Binder substitutions against Staphylococcus aureus GraR

The target is the response regulatory domain of GraR, a two-component response regulator from Staphylococcus aureus. Its site is a largely helical patch of methionines and other nonpolar side chains, bordered by charged residues and loops.

Target sequence: QILLVEDDNTLFQELKKELEQWDFNVAGIEDFGKVMDTFESFNPEIVILDVQLPKYDGFYWCRKMREVSNVPILFLSSRDNPMDQVMSMELGADDYMQKPFYTNVLIAKLQAIY

The starting design is a 72-residue minibinder that meets the site with two helices: SPSQPMIDLIATFEQNKRIYERFMRRLREELAKGEFVEEIREAIRQSEEWFEEYEARQFAVMPEVAEEDAQQ

The two are predicted to dock like this:
Amino acid sequence: QILLVEDDNTLFQELKKELEQWDFNVAGIEDFGKVMDTFESFNPEIVILDVQLPKYDGFYWCRKMREVSNVPILFLSSRDNPMDQVMSMELGADDYMQKPFYTNVLIAKLQAIY
Amino acid sequence: SPSQPMIDLIATFEQNKRIYERFMRRLREELAKGEFVEEIREAIRQSEEWFEEYEARQFAVMPEVAEEDAQQ
Repeated sequence: QILLVEDDNTLFQELKKELEQWDFNVAGIEDFGKVMDTFESFNPEIVILDVQLPKYDGFYWCRKMREVSNVPILFLSSRDNPMDQVMSMELGADDYMQKPFYTNVLIAKLQAIY
Repeated sequence: SPSQPMIDLIATFEQNKRIYERFMRRLREELAKGEFVEEIREAIRQSEEWFEEYEARQFAVMPEVAEEDAQQ
């Protein structure tokens, strides 16, 4: 079970489709002010978390999730800036990917986390 | 007293600022050693730009959170 926190609906649907072809169950976020509600009710095995989100960014949600869980977190970022990777590592995320990325690389990273 | 989301937003900002400041201190120490100067100056510039954007985004969110708190 994967929680995919991504506000770009086109990218979300593309990733959901690819992940489901690999037998992952994928949930998304309807209200980006209430990500923790879905996190707690879905109880994911892995979180894919975009850094750039409306309102609260991915760093905020990572902190909130780490208050209650050690679930693996994989960050996604659109920025070509090393600070996004530095922040993800210092905040205790398990991995990080820069957009754009190849779907097969994402799948390989997810399988390595499992 | 501020709401829990406001408390969490401020705490996250302060944590990330400390990480940023620590990283910048390391970069400036490496710059002083005199090797890879061009690469380190670029990393400093990119990191300063990152923090300016990050800070601006957090400060833009704070009024939105305060407005939601006032509506409760």

Every structure and binding outcome here comes from computation, not experiment.

Design 1 makes the substitutions Phe23Tyr and Ser47Ala. Binder Phe23, in the first helix, rests on target Met83 and Val86, while Ser47, in the second, touches the same methionine. The variant's predicted engagement with the target intensifies, and both substitutions carry forward. Tyr23 keeps the ring's contacts, and Ala47 only grazes Met83. Removing a hydroxyl beside methionine may help, but the two effects are not separated.

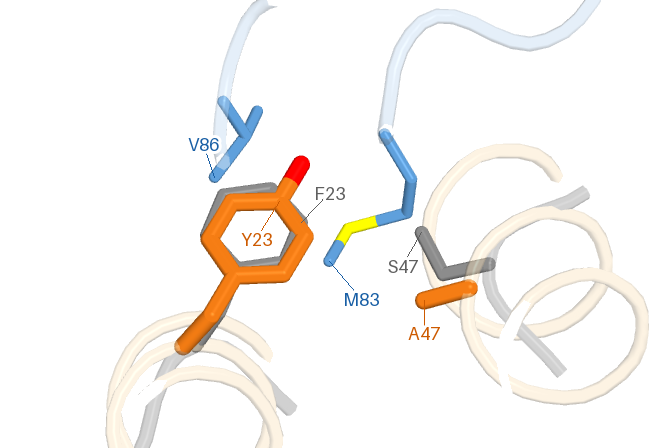
Phe23Tyr and Ser47Ala beside target Met83 and Val86, with old side chains gray, new ones orange and target residues blue. Throughout, dashed lines are the polar contacts of just the one model drawn; only those that persist from model to model count as bonds in the text.

Design 2 adds Asn16Ala, Arg41Lys and Val61Leu. Binder Asn16 lies against target Met87; in the second helix, Arg41 has no lasting contact and Val61 meets target Lys55. Binding is expected to rise, making this the best design so far. Ala16 still touches Met87, Lys41 stays off the target, and Leu61 also reaches target Tyr56. A nonpolar side chain plausibly suits Met87 better than an amide, though credit belongs to the set.

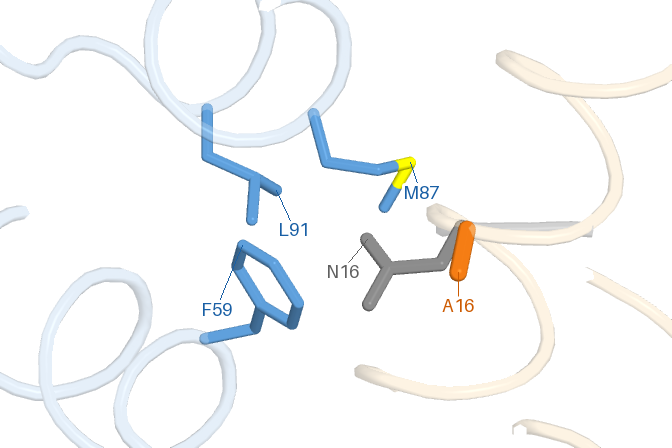
Asn16Ala with target Phe59, Met87 and Leu91.

Design 3 tries Pro5Glu and Ala16Val in the first helix, where Pro5 brushes target Tyr56 and Tyr60 and Ala16 touches target Met87. The prediction flags little change in affinity, so neither is kept. Both new residues retain the old contacts, suggesting that position 16 has room for a somewhat larger nonpolar group.

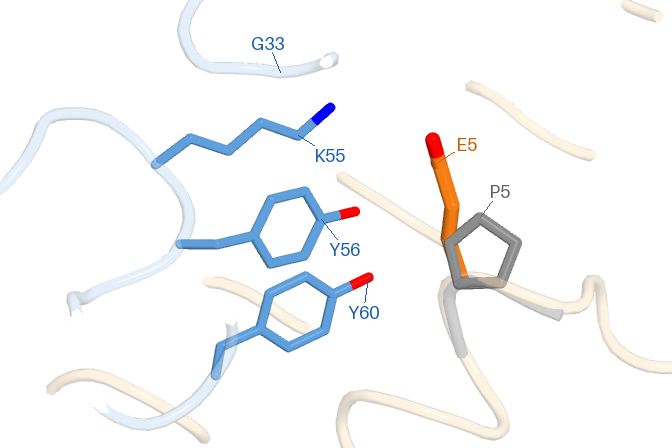
Pro5Glu near target Lys55, Tyr56 and Tyr60.

Design 4 pairs Asp8Thr with Arg57Gln. Binder Asp8 touches target Tyr60 and forms a salt bridge with Lys64, close to the like-charged Glu67. Binder Arg57 sits near another positive residue, target Arg79. Modelled engagement fades, and design 2 stands. Both like-charge pairings disappear, but Thr8 touches Lys64 without the salt bridge. That loss may outweigh any relief from repulsion.

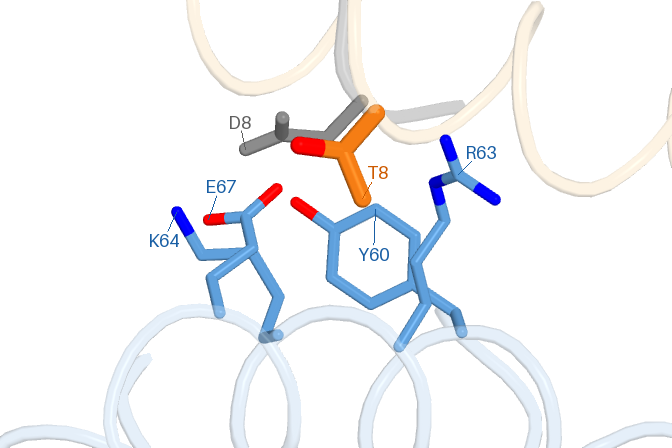
Asp8Thr among target Tyr60, Arg63, Lys64 and Glu67.

Design 5 combines Ile19Val, Tyr20Glu and Arg26Tyr along the first helix. Ile19 nestles against target Met87, Glu90 and Leu91, Tyr20 leans on target Met83, and Arg26 skims Glu90. Binding is expected to fall sharply, and the set is dropped. The variant cannot be placed reliably on the target, so its contacts are unknown. Shortening Ile19 while putting a charge beside Met83 could disrupt the nonpolar center.

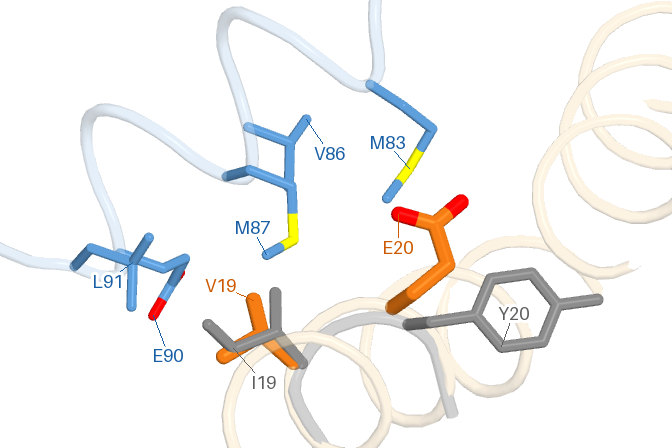
Ile19Val and Tyr20Glu, overlaid on the earlier design's pose, with target Met83, Val86, Met87, Glu90 and Leu91.

Design 6 makes Thr12Val and Tyr54His. Binder Thr12 contacts target Tyr60 and Arg63, and Tyr54, in the second helix, lightly touches target Asp57 and Phe59. The prediction flags a large affinity loss, so design 2 remains the base. Val12 adds contact with Phe59 and His54 stays marginal, while binder Ile19 loses target Leu91. These modest shifts do not explain so large a drop.

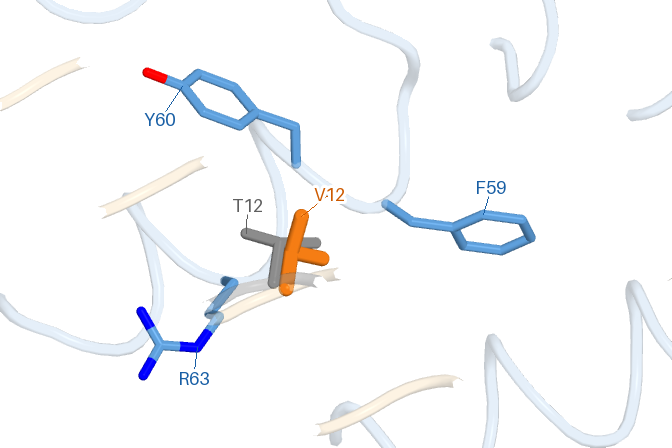
Thr12Val beside target Phe59, Tyr60 and Arg63.

Design 7 brings Leu9Ala, Gln15Ala and Gln46Met. Binder Leu9 lies on target Tyr56 and Tyr60, and Gln15 hydrogen-bonds to target Arg63 and touches Leu91. Binder Gln46 makes a backbone hydrogen bond with target Asn81 and meets Pro82. Predicted engagement weakens, and none is retained. Ala9 still reaches both tyrosines and Met46 keeps the backbone bond, but Ala15 loses its hydrogen bond and Leu91. The two alanines probably cover less of the target.

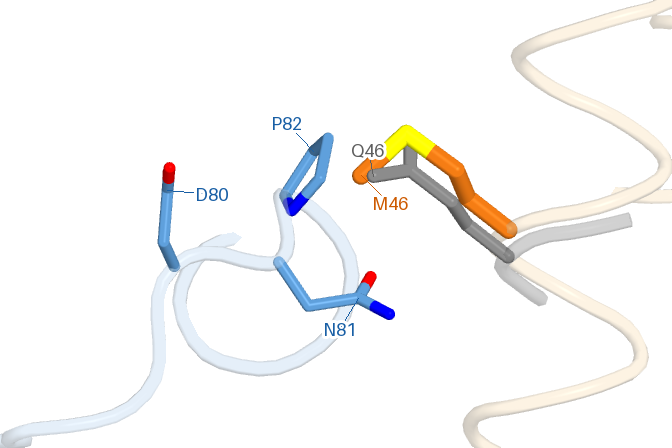
Gln46Met next to target Asp80, Asn81 and Pro82.

Design 8 tries Arg22Lys and Pro63Ala. Binder Arg22 forms a salt bridge with target Glu90, and Pro63 sits in the second helix without a stable target partner. The model expects binding to rise, and this replaces design 2 as the best design so far. Lys22 preserves the bridge and Ala63 stays clear of the target, so contacts do not explain the gain. Removing proline may steady the helix by restoring a backbone hydrogen-bond donor.

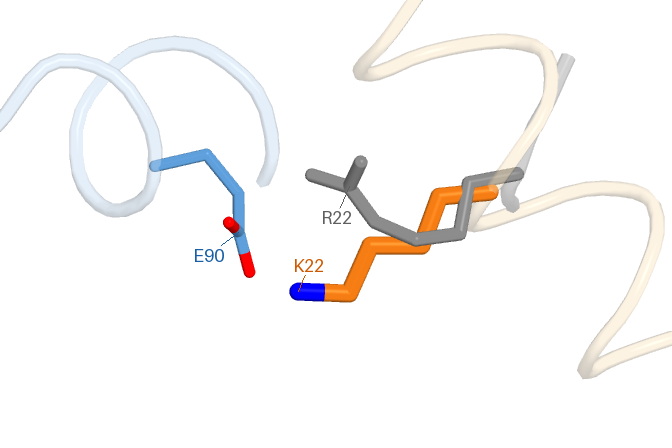
Arg22Lys with target Glu90.

Design 9 introduces Thr12Phe and Gln46Asn. Binder Thr12 now touches target Arg63, and Gln46 meets target Asn81 and Pro82. The prediction flags an affinity loss, and the pair is set aside. Phe12 spreads over target Phe59, Tyr60, Arg63 and Leu91, while Asn46 loses Pro82. Binder Trp50 also leaves Phe59, and binder Asp8 no longer lies snugly against target Lys64. The new ring may gain its contacts at its neighbors' expense.

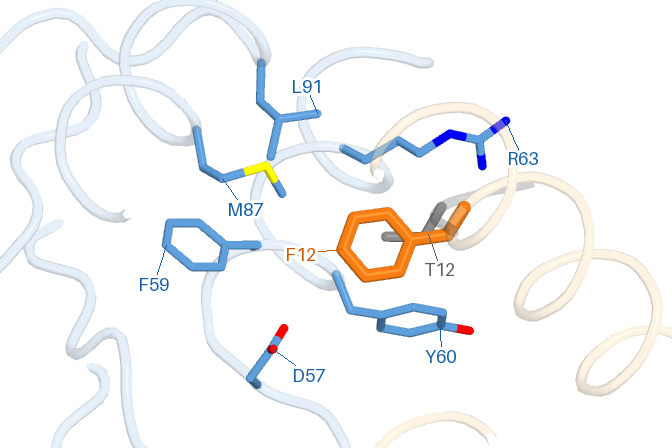
Thr12Phe among target Phe59, Tyr60, Arg63 and Leu91.

Design 10 makes Tyr54Phe and Leu61Val in the second helix. Tyr54 grazes target Asp57 and Phe59, and Leu61 rests on target Lys55 and Tyr56. Modelled engagement remains steady, and design 8 stays. Both replacements keep their partners, and binder Glu64 gains a salt bridge with Lys55. Neither the hydroxyl nor leucine's extra length appears essential here.

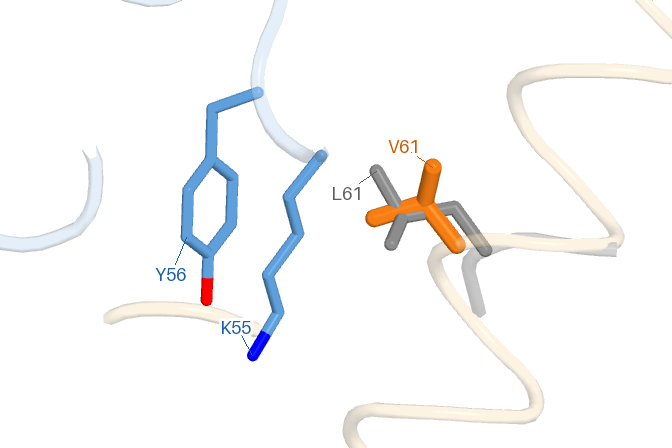
Leu61Val beside target Lys55 and Tyr56.

Design 11 changes charges with Glu14Arg and Gln15Glu. Binder Glu14 has no regular partner on the target, and Gln15 touches target Leu91. Binding is expected to hold, and neither substitution is adopted. Arg14 remains out of contact, and Glu15 keeps Leu91 without bridging to nearby target Arg63, which may be why its charge adds little.

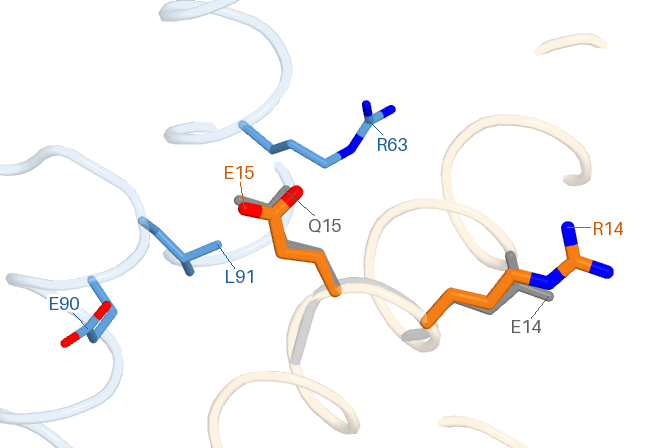
Gln15Glu and Glu14Arg near target Arg63, Glu90 and Leu91.

Design 12 pairs Tyr54Phe with Val65Ala. Both old residues make only glancing contact, Tyr54 with target Asp57 and Phe59, and Val65 with target Lys55 and Tyr56. The prediction flags lower affinity, so design 8 stands. Phe54 sits as before, but Ala65 loses the target, and binder Leu61 also lets go of Lys55 and Tyr56. Since design 10 tolerates Tyr54Phe, suspicion falls on Val65Ala, which may loosen this end of the helix.

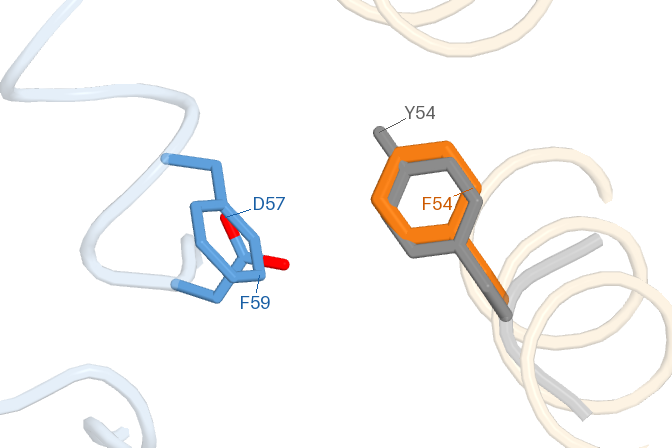
Tyr54Phe with target Asp57 and Phe59.

Design 13 combines Ile19His, Tyr23Ile and Trp50His. Binder Ile19 contacts target Met87, Glu90 and Leu91, and Tyr23 covers target Met83 and Val86. Binder Trp50 spans target Phe59, Asn81, Met83 and Met87 and hydrogen-bonds to Asp84. Predicted engagement fades steeply, and all three are discarded. His19 retains only Glu90, and His50 keeps the Asp84 bond but loses Phe59 and Met87. Ile23 holds its partners, while binder Lys22 loses its salt bridge. The polar histidines probably cover the nonpolar center poorly.

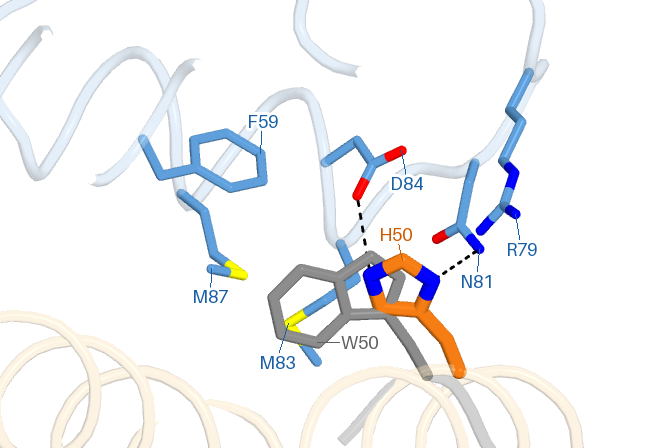
Trp50His among target Phe59, Asn81, Met83, Asp84 and Met87.

Design 14 tries Asp8Met, Ala11Asp and Tyr23Val in the first helix. Asp8 bridges to target Lys64, Ala11 just reaches target Arg63, and Tyr23 lies over target Met83 and Val86. The model expects binding to fall, leaving design 8 in place. Met8 touches target Tyr60, Arg63, Lys64 and Glu67 but cannot form a salt bridge, and Val23 loses Val86. A new bridge from Asp11 to Arg63 apparently fails to compensate.

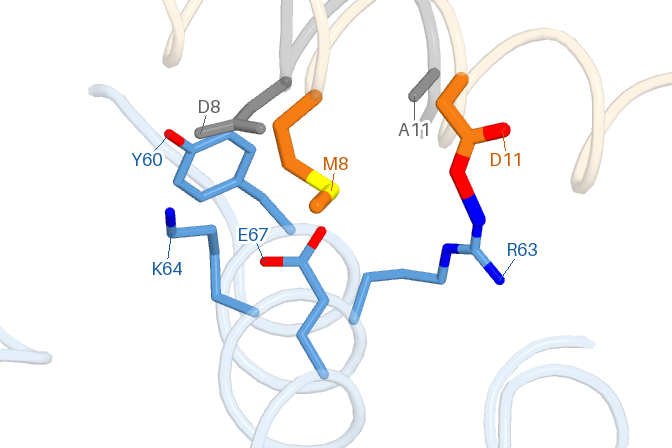
Asp8Met and Ala11Asp beside target Tyr60, Arg63, Lys64 and Glu67.

Design 15 makes Leu9Ile, Ala11Met and Lys22Arg. Binder Leu9 meets target Tyr56 and Tyr60, Ala11 brushes target Arg63, and Lys22 pairs with target Glu90. The prediction flags essentially unchanged affinity, and the set is not kept. Ile9 and Arg22 preserve the old interactions, and Met11 settles against Arg63. Either positive residue seems to serve at position 22, hinting that Pro63Ala matters in design 8.

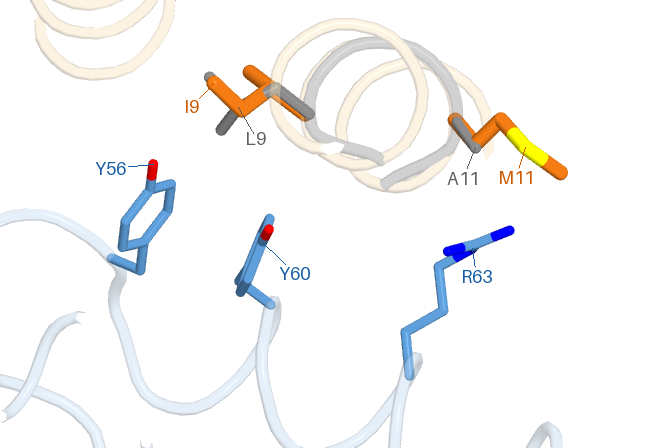
Leu9Ile and Ala11Met with target Tyr56, Tyr60 and Arg63.

Design 16 brings Gln15Leu, Glu29Arg and Ile44Met. Binder Gln15 touches target Leu91, while Glu29 and Ile44 make no sustained target contact. Modelled engagement stays level, so none carries forward. Arg29 and Met44 remain off the interface. Leu15 adds target Arg63 as binder Thr12 loses it, possibly an even trade.

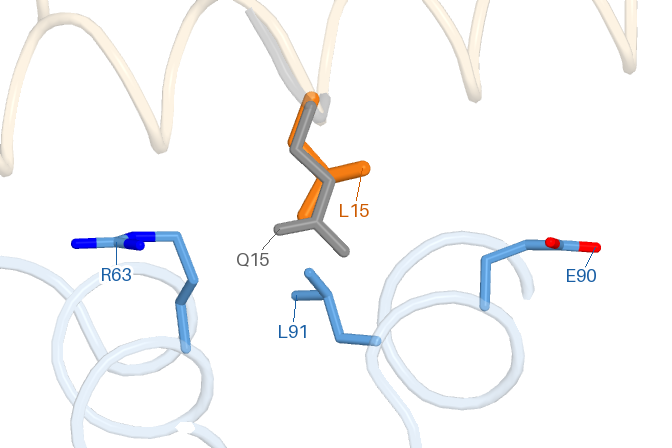
Gln15Leu near target Arg63, Glu90 and Leu91.

The overall best is design 8, carrying Asn16Ala, Arg22Lys, Phe23Tyr, Arg41Lys, Ser47Ala, Val61Leu and Pro63Ala. It is predicted to bind far better than the start, and its interface is modelled with confidence.

Final sequence: SPSQPMIDLIATFEQAKRIYEKYMRRLREELAKGEFVEEIKEAIRQAEEWFEEYEARQFALMAEVAEEDAQQ

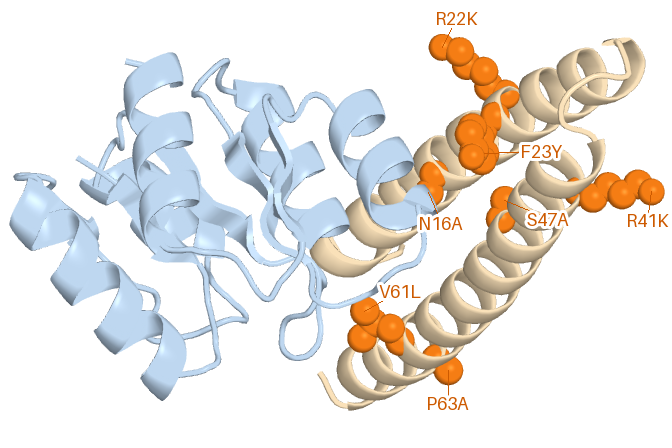
The final complex, with the target pale blue, the binder pale orange and side chains that differ from the start as orange spheres.

The predictions favor a binder that covers target Phe59, Met83, Val86, Met87 and Leu91 with nonpolar side chains. On the binder, that means tryptophan at 50, which also hydrogen-bonds to target Asp84, isoleucine at 19, an aromatic ring at 23, and small nonpolar residues at 16 and 47. Aliphatic residues at binder positions 9 and 61 cover the area around target Tyr56. At the rim, the favored design pairs Asp8 with target Lys64, a positive residue at 22 with target Glu90, and Glu68 with target Lys55.

Because substitutions arrive in groups, the cautions are inferences. The predictions disfavor histidine at binder positions 19 and 50, a negative charge at 20, loss of the acid at 8, valine or phenylalanine in place of Thr12, and trimming Leu9, Gln15 or Val65 to alanine. They favor keeping the nonpolar center and its surrounding salt bridges intact over simply adding contacts.